Researcher: The target is a DUF1659 domain-containing protein from Bacillota, possibly just one domain of it: MSTYTLRRSCRLIDERKNKLDVEYFLIEEFSLKEQCKTYGIKVETRENGKLTDTCSVSDVSVKQDEAIYILEKMADYEVTAVTARDVIEDMAL

The starting binder is a nanobody: DVQLVESGGGLVQAGGSLGLSCAASGTRFSPIYMGWYRQAPGKQREMVATSLGDGPPFYADSAKGRFTISRDNAKNTVYLQMNSLKPEDTAVYYCNYVERIEPGVGRIYWGQGTQVTVSS

How does it sit?

Modeller: Every structure and binding outcome here is a prediction, with nothing measured. Numbering runs sequentially along each chain, without an antibody scheme. The binder's CDR3 lies along a target strand, with G104, G106 and I108 making backbone hydrogen bonds to target R11 and I13. Binder I32 in CDR1 and L52 in CDR2 rest against target Y77. Further along the target's helical surface, binder F58 in CDR2 covers V87, D90 and M91, while framework residues reach T83, D86 and D90. This design is the initial baseline.

Researcher: What does V98F+R107K+Y109F do in CDR3?

Modeller: Predicted affinity is much lower, and no reliable pose emerges. In the baseline, V98 grazes target L12 and E78, R107 grazes I13, and Y109 lies against E15. Phenylalanine may be too bulky at 98, but the three effects can't be separated.

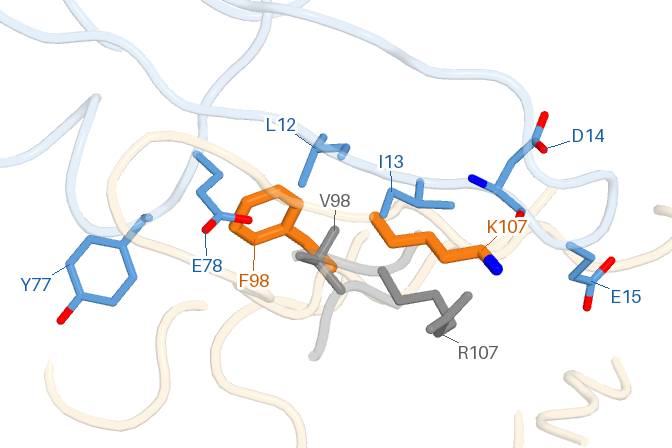
V98F and R107K near target L12, I13 and E78, with the mutant overlaid on the baseline pose, old side chains gray, new ones orange and target residues blue. Throughout, dashed lines are the polar contacts of just the one model drawn; only those that persist from model to model count as bonds in the text.

Researcher: And V105E+G106S, also in CDR3?

Modeller: The calculation disfavors it and leaves the pose uncertain. G106 pairs with the target strand, and V105 lightly touches target R11, I13 and E78. A glutamate near E78 could be repelled, though either substitution might be responsible.

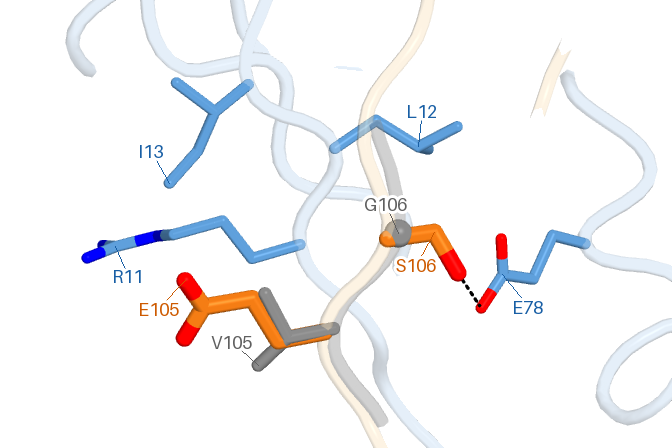
G106S and V105E beside target R11, I13 and E78.

Researcher: What about G104S+G106Q+R107Y?

Modeller: The modelled interaction gets far weaker, with no dependable pose. Both glycines hydrogen-bond to the target strand through their backbones. Adding side chains there, along with a ring at 107, may crowd that pairing.

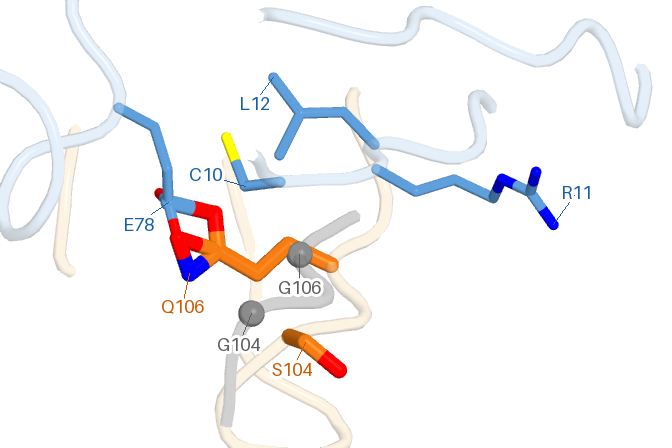
G106Q and G104S near target C10, R11 and E78.

Researcher: How does Y33Q+P56M+G106S fare, with a substitution in each CDR?

Modeller: Predicted affinity is much higher, and this becomes the baseline. Y33 only brushes the target, whereas Q33 hydrogen-bonds to the backbone of target Y77 and E78. M56 leans on Y77, where proline had no steady contact. S106 keeps the strand pairing and adds a hydrogen bond to E78. Binder V98 also settles against target L12, and R100 forms a salt bridge with E78. Polar partners around E78 plausibly help, although the credit is shared.

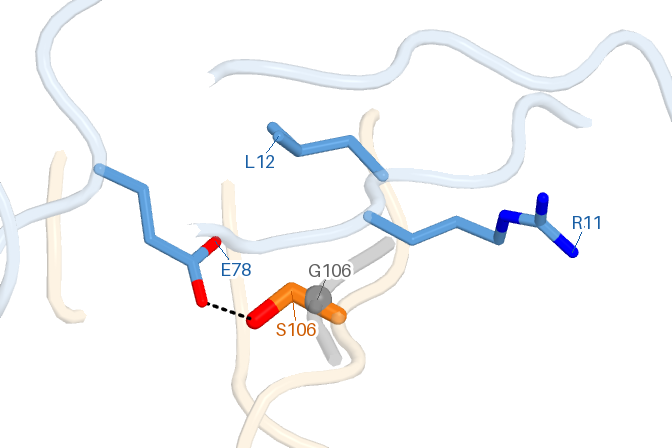
G106S with target R11, L12 and E78.

Researcher: From there, what happens with Y59N+R107I+I108S?

Modeller: It is strongly disfavored by the calculation. Position 59 in CDR2 and position 107 remain marginal contacts. S108 keeps its backbone bond to target I13 but loses isoleucine's packing against L12 and D14. That lost nonpolar cover is the likeliest cost.

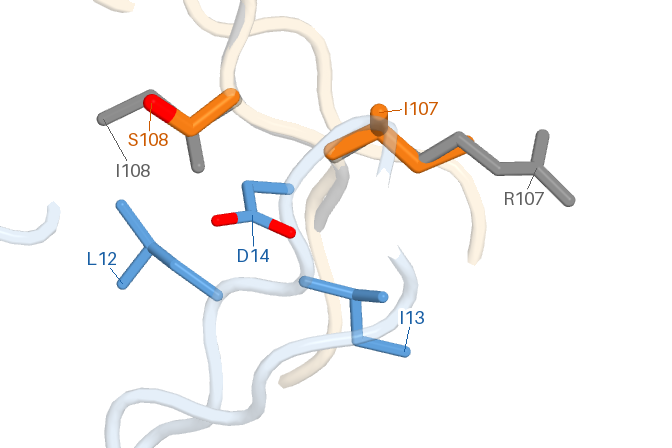
I108S and R107I along target L12, I13 and D14.

Researcher: And F58W+I108H?

Modeller: The modelled interaction weakens sharply, and the binder has no trustworthy placement. Tryptophan may be too large for F58's spot on the target helix, and histidine is a more polar neighbor for target L12. Either could matter.

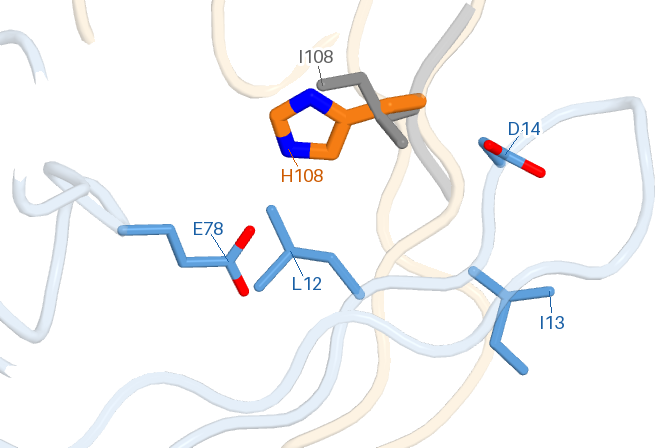
I108H near target L12, I13 and D14.

Researcher: What does P57A+I108V give?

Modeller: Lower predicted affinity. Neither residue at CDR2 position 57 holds a target contact, and V108 keeps isoleucine's partners. Binder M56 leaves target Y77, while D54 moves against it and forms a salt bridge with target K73. CDR2 may shift without its proline, or valine may pack less fully, but the contacts don't settle it.

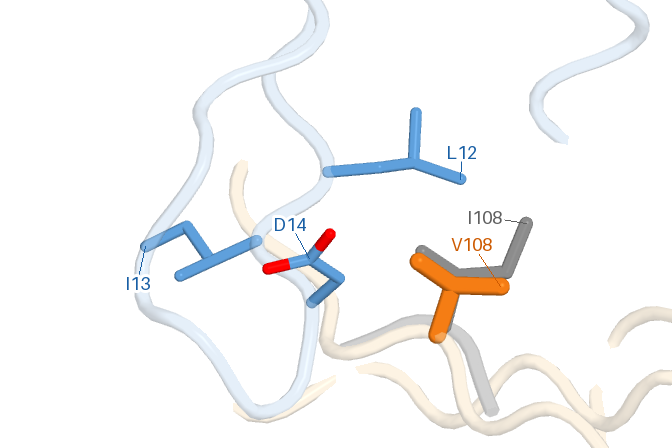
I108V beside target L12, I13 and D14.

Researcher: How about L52I+G53L+S106Y?

Modeller: The calculation disfavors it heavily and finds no convincing pose. In the baseline, L52 touches target Y77, V79 and V87, and G53 sits just by Y77. Large side chains at 53 and 106 may not fit, and tyrosine is unlikely to reproduce serine's short reach to target E78.

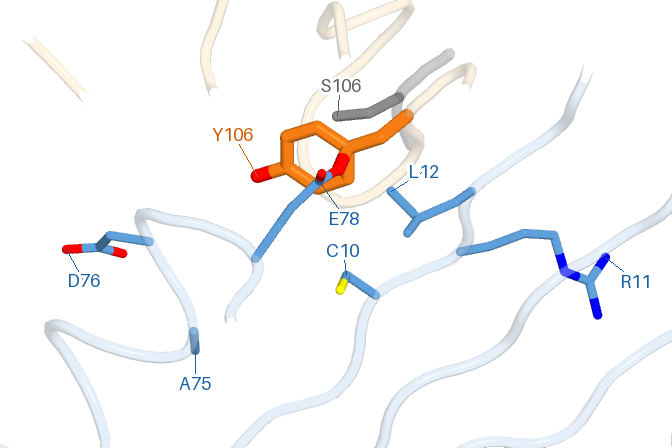
S106Y among target R11, L12, D76 and E78.

Researcher: And L52I+F58Y+S106G?

Modeller: Predicted affinity falls a long way. I52 retains only target Y77, and Y58 covers V87 and D90 but not M91. G106 still pairs with the strand but has no hydroxyl for E78. Binder R100 also loses its salt bridge to E78, and M56 comes off Y77. Both regions lose contacts, so this mutant alone can't assign blame.

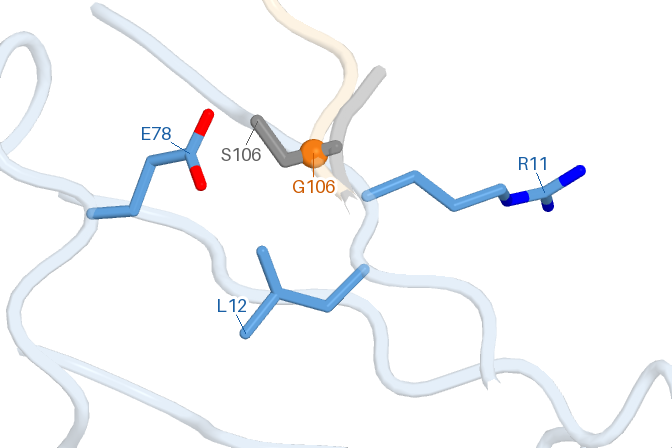
S106G near target R11, L12 and E78.

Researcher: What comes of F58W+V98Y?

Modeller: A far weaker modelled interaction, without a credible pose. Both substitutions enlarge residues already in contact, F58 with the target helix and V98 with target L12. Crowding is a reasonable guess at either site.

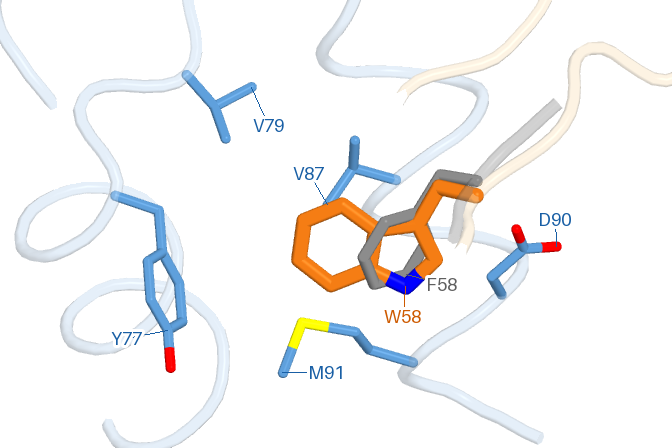
F58W near target V87, D90 and M91.

Researcher: What about S106I+I108V?

Modeller: This pair is strongly disfavored by the calculation, and its pose is unresolved. Isoleucine at 106 puts a branched, nonpolar group where serine hydrogen-bonds to target E78. Valine also offers less surface to target L12, so both may contribute.

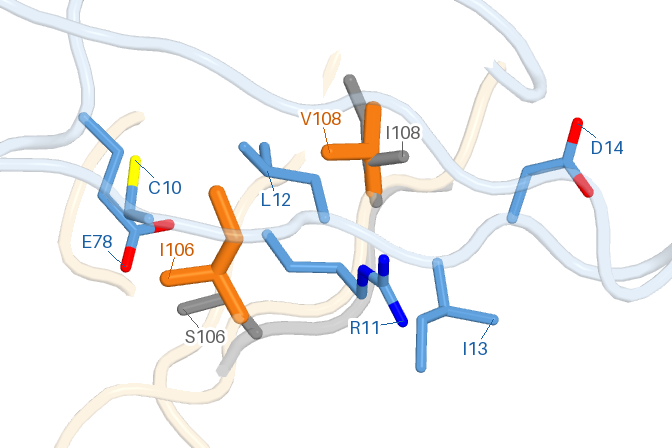
S106I and I108V by target R11, L12 and E78, with the mutant overlaid on the baseline pose.

Researcher: And F58L+S106G?

Modeller: Predicted affinity is far lower. L58 reaches target V87 and D90 but misses M91. With glycine at 106, the hydrogen bond to target E78 goes, and again so does R100's salt bridge, suggesting that serine helps organize this site. Binder M56 and V98 lose their packing too, which framework Y37's new contact with target T83 apparently can't offset.

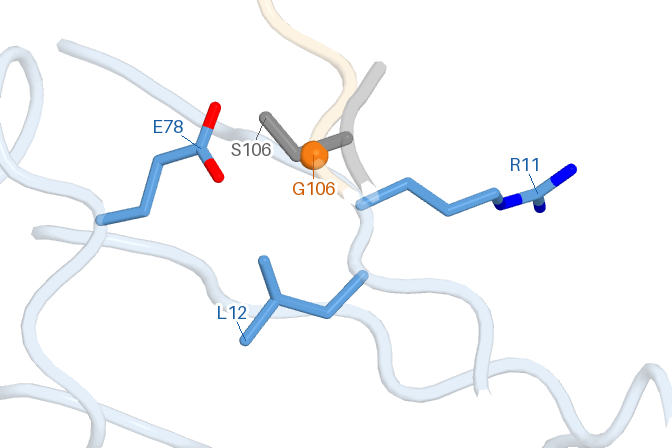
S106G alongside target R11, L12 and E78.

Researcher: How does Q33S+L52F+I108S turn out?

Modeller: The modelled interaction is much weaker. S33 seems too short for glutamine's bonds to the target backbone, F52 keeps Y77 but loses V79 and V87, and S108 stops packing on L12 and D14. Binder M56 also leaves Y77. These losses appear to outweigh a new hydrogen bond from binder D54 to Y77 and a salt bridge from K64 to target D90.

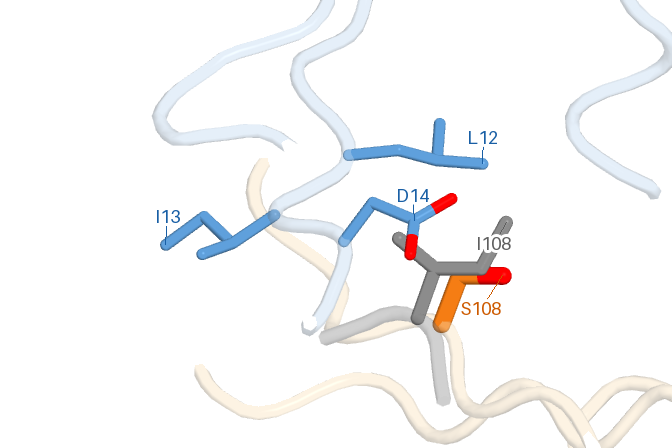
I108S next to target L12, I13 and D14.

Researcher: What does V105F+R107N+I108Y do?

Modeller: Predicted affinity is essentially unchanged, and the baseline stays. F105 lies against target R11 and I13, which valine only skims, while N107 remains peripheral. Y108 keeps the backbone bond and extends its packing to target I13 and L20. Binder R100 loses its salt bridge to E78, however, perhaps cancelling the gain. Aromatic rings do seem to fit at 105 and 108.

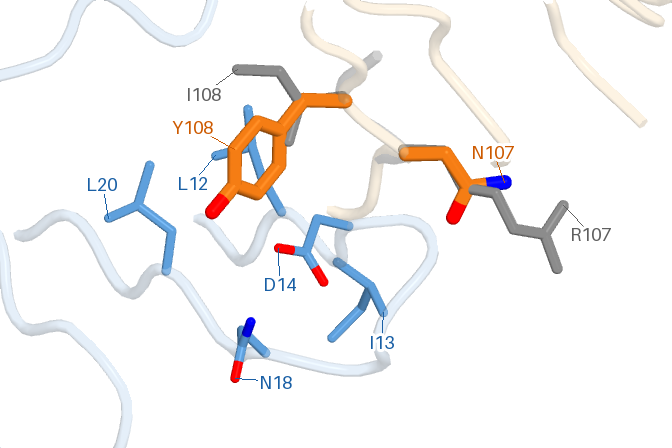
I108Y and R107N with target L12, I13, D14 and L20.

Researcher: And L52I+F58Y?

Modeller: The calculation favors it, so it becomes the baseline. I52 gives up target V79 and V87, but Y58 spreads over T83, D86, V87 and D90, and hydrogen-bonds to D90. Tyrosine's ring and hydroxyl plausibly suit this partly acidic surface, though neither substitution is seen alone. In the framework, K64 gains a salt bridge to target D86, M47 comes off it, and the like-charged D61 is no longer close to it. The earlier L52I+F58Y+S106G mutant differs only at 106, so its much lower predicted affinity shows the value of serine there.

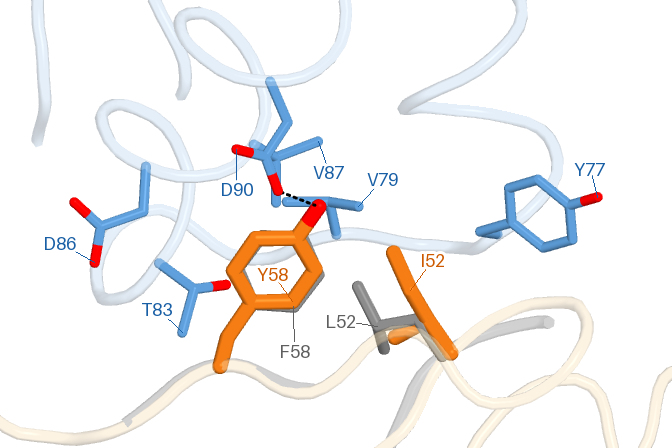
F58Y and L52I near target Y77, T83, D86, V87 and D90, with the previous binder overlaid on the new pose.

Researcher: What follows from Y58L+G104Y?

Modeller: The modelled interaction gets much weaker. L58 touches only target V87, losing the broad helix coverage and the hydrogen bond to D90. Y104 keeps its backbone bond to target R11 and adds packing on C10, so the visible damage is at 58.

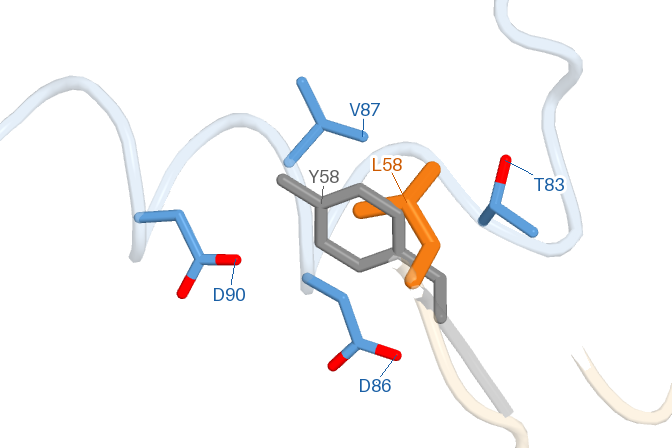
Y58L facing target T83, D86, V87 and D90.

Researcher: And S106L+R107L+Y109H?

Modeller: Predicted affinity drops steeply, and no pose can be trusted. Leucine at 106 cannot hydrogen-bond to target E78 through its side chain and may crowd the strand. R107's slight contact with target I13 and Y109's packing on E15 could also be affected, so the cause isn't isolated.

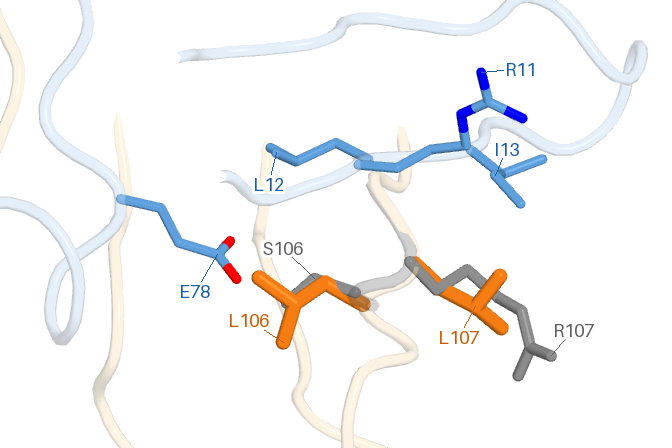
S106L and R107L near target R11, I13 and E78, with the mutant overlaid on the baseline pose.

Researcher: Which design comes out best overall?

Modeller: The one carrying Y33Q+L52I+P56M+F58Y+G106S. It has a confidently modelled interface and far higher predicted affinity than the start, and its sequence is: DVQLVESGGGLVQAGGSLGLSCAASGTRFSPIQMGWYRQAPGKQREMVATSIGDGMPYYADSAKGRFTISRDNAKNTVYLQMNSLKPEDTAVYYCNYVERIEPGVSRIYWGQGTQVTVSS

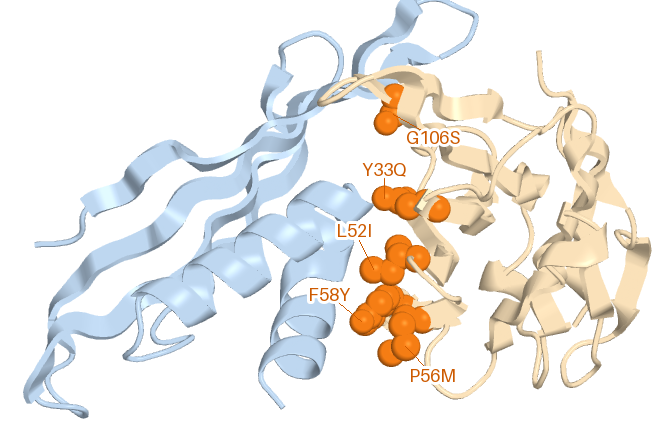
The final complex, with the target pale blue, the binder pale orange and side chains that differ from the start as orange spheres.

Researcher: What does this target want from a binder?

Modeller: The predictions favor a CDR3 that pairs backbone to backbone with target R11 and I13, through binder positions 104, 106 and 108. Around target E78 they favor polar partners: serine at 106, arginine at 100, and glutamine at 33 reaching the backbone. Serine 106 has the clearest individual support. Target L12 appears to want nonpolar cover from V98 and a substantial side chain at 108, such as isoleucine or possibly tyrosine. On the helical surface, the calculation favors tyrosine at 58 against target T83 through D90, together with isoleucine at 52 against Y77.

The things to avoid are glycine or bulky residues at 106, aromatics at 98, serine, valine or histidine at 108, and leucine or tryptophan at 58. Most of those warnings come from mutants with several substitutions, so they remain inferences about what the predictions disfavor.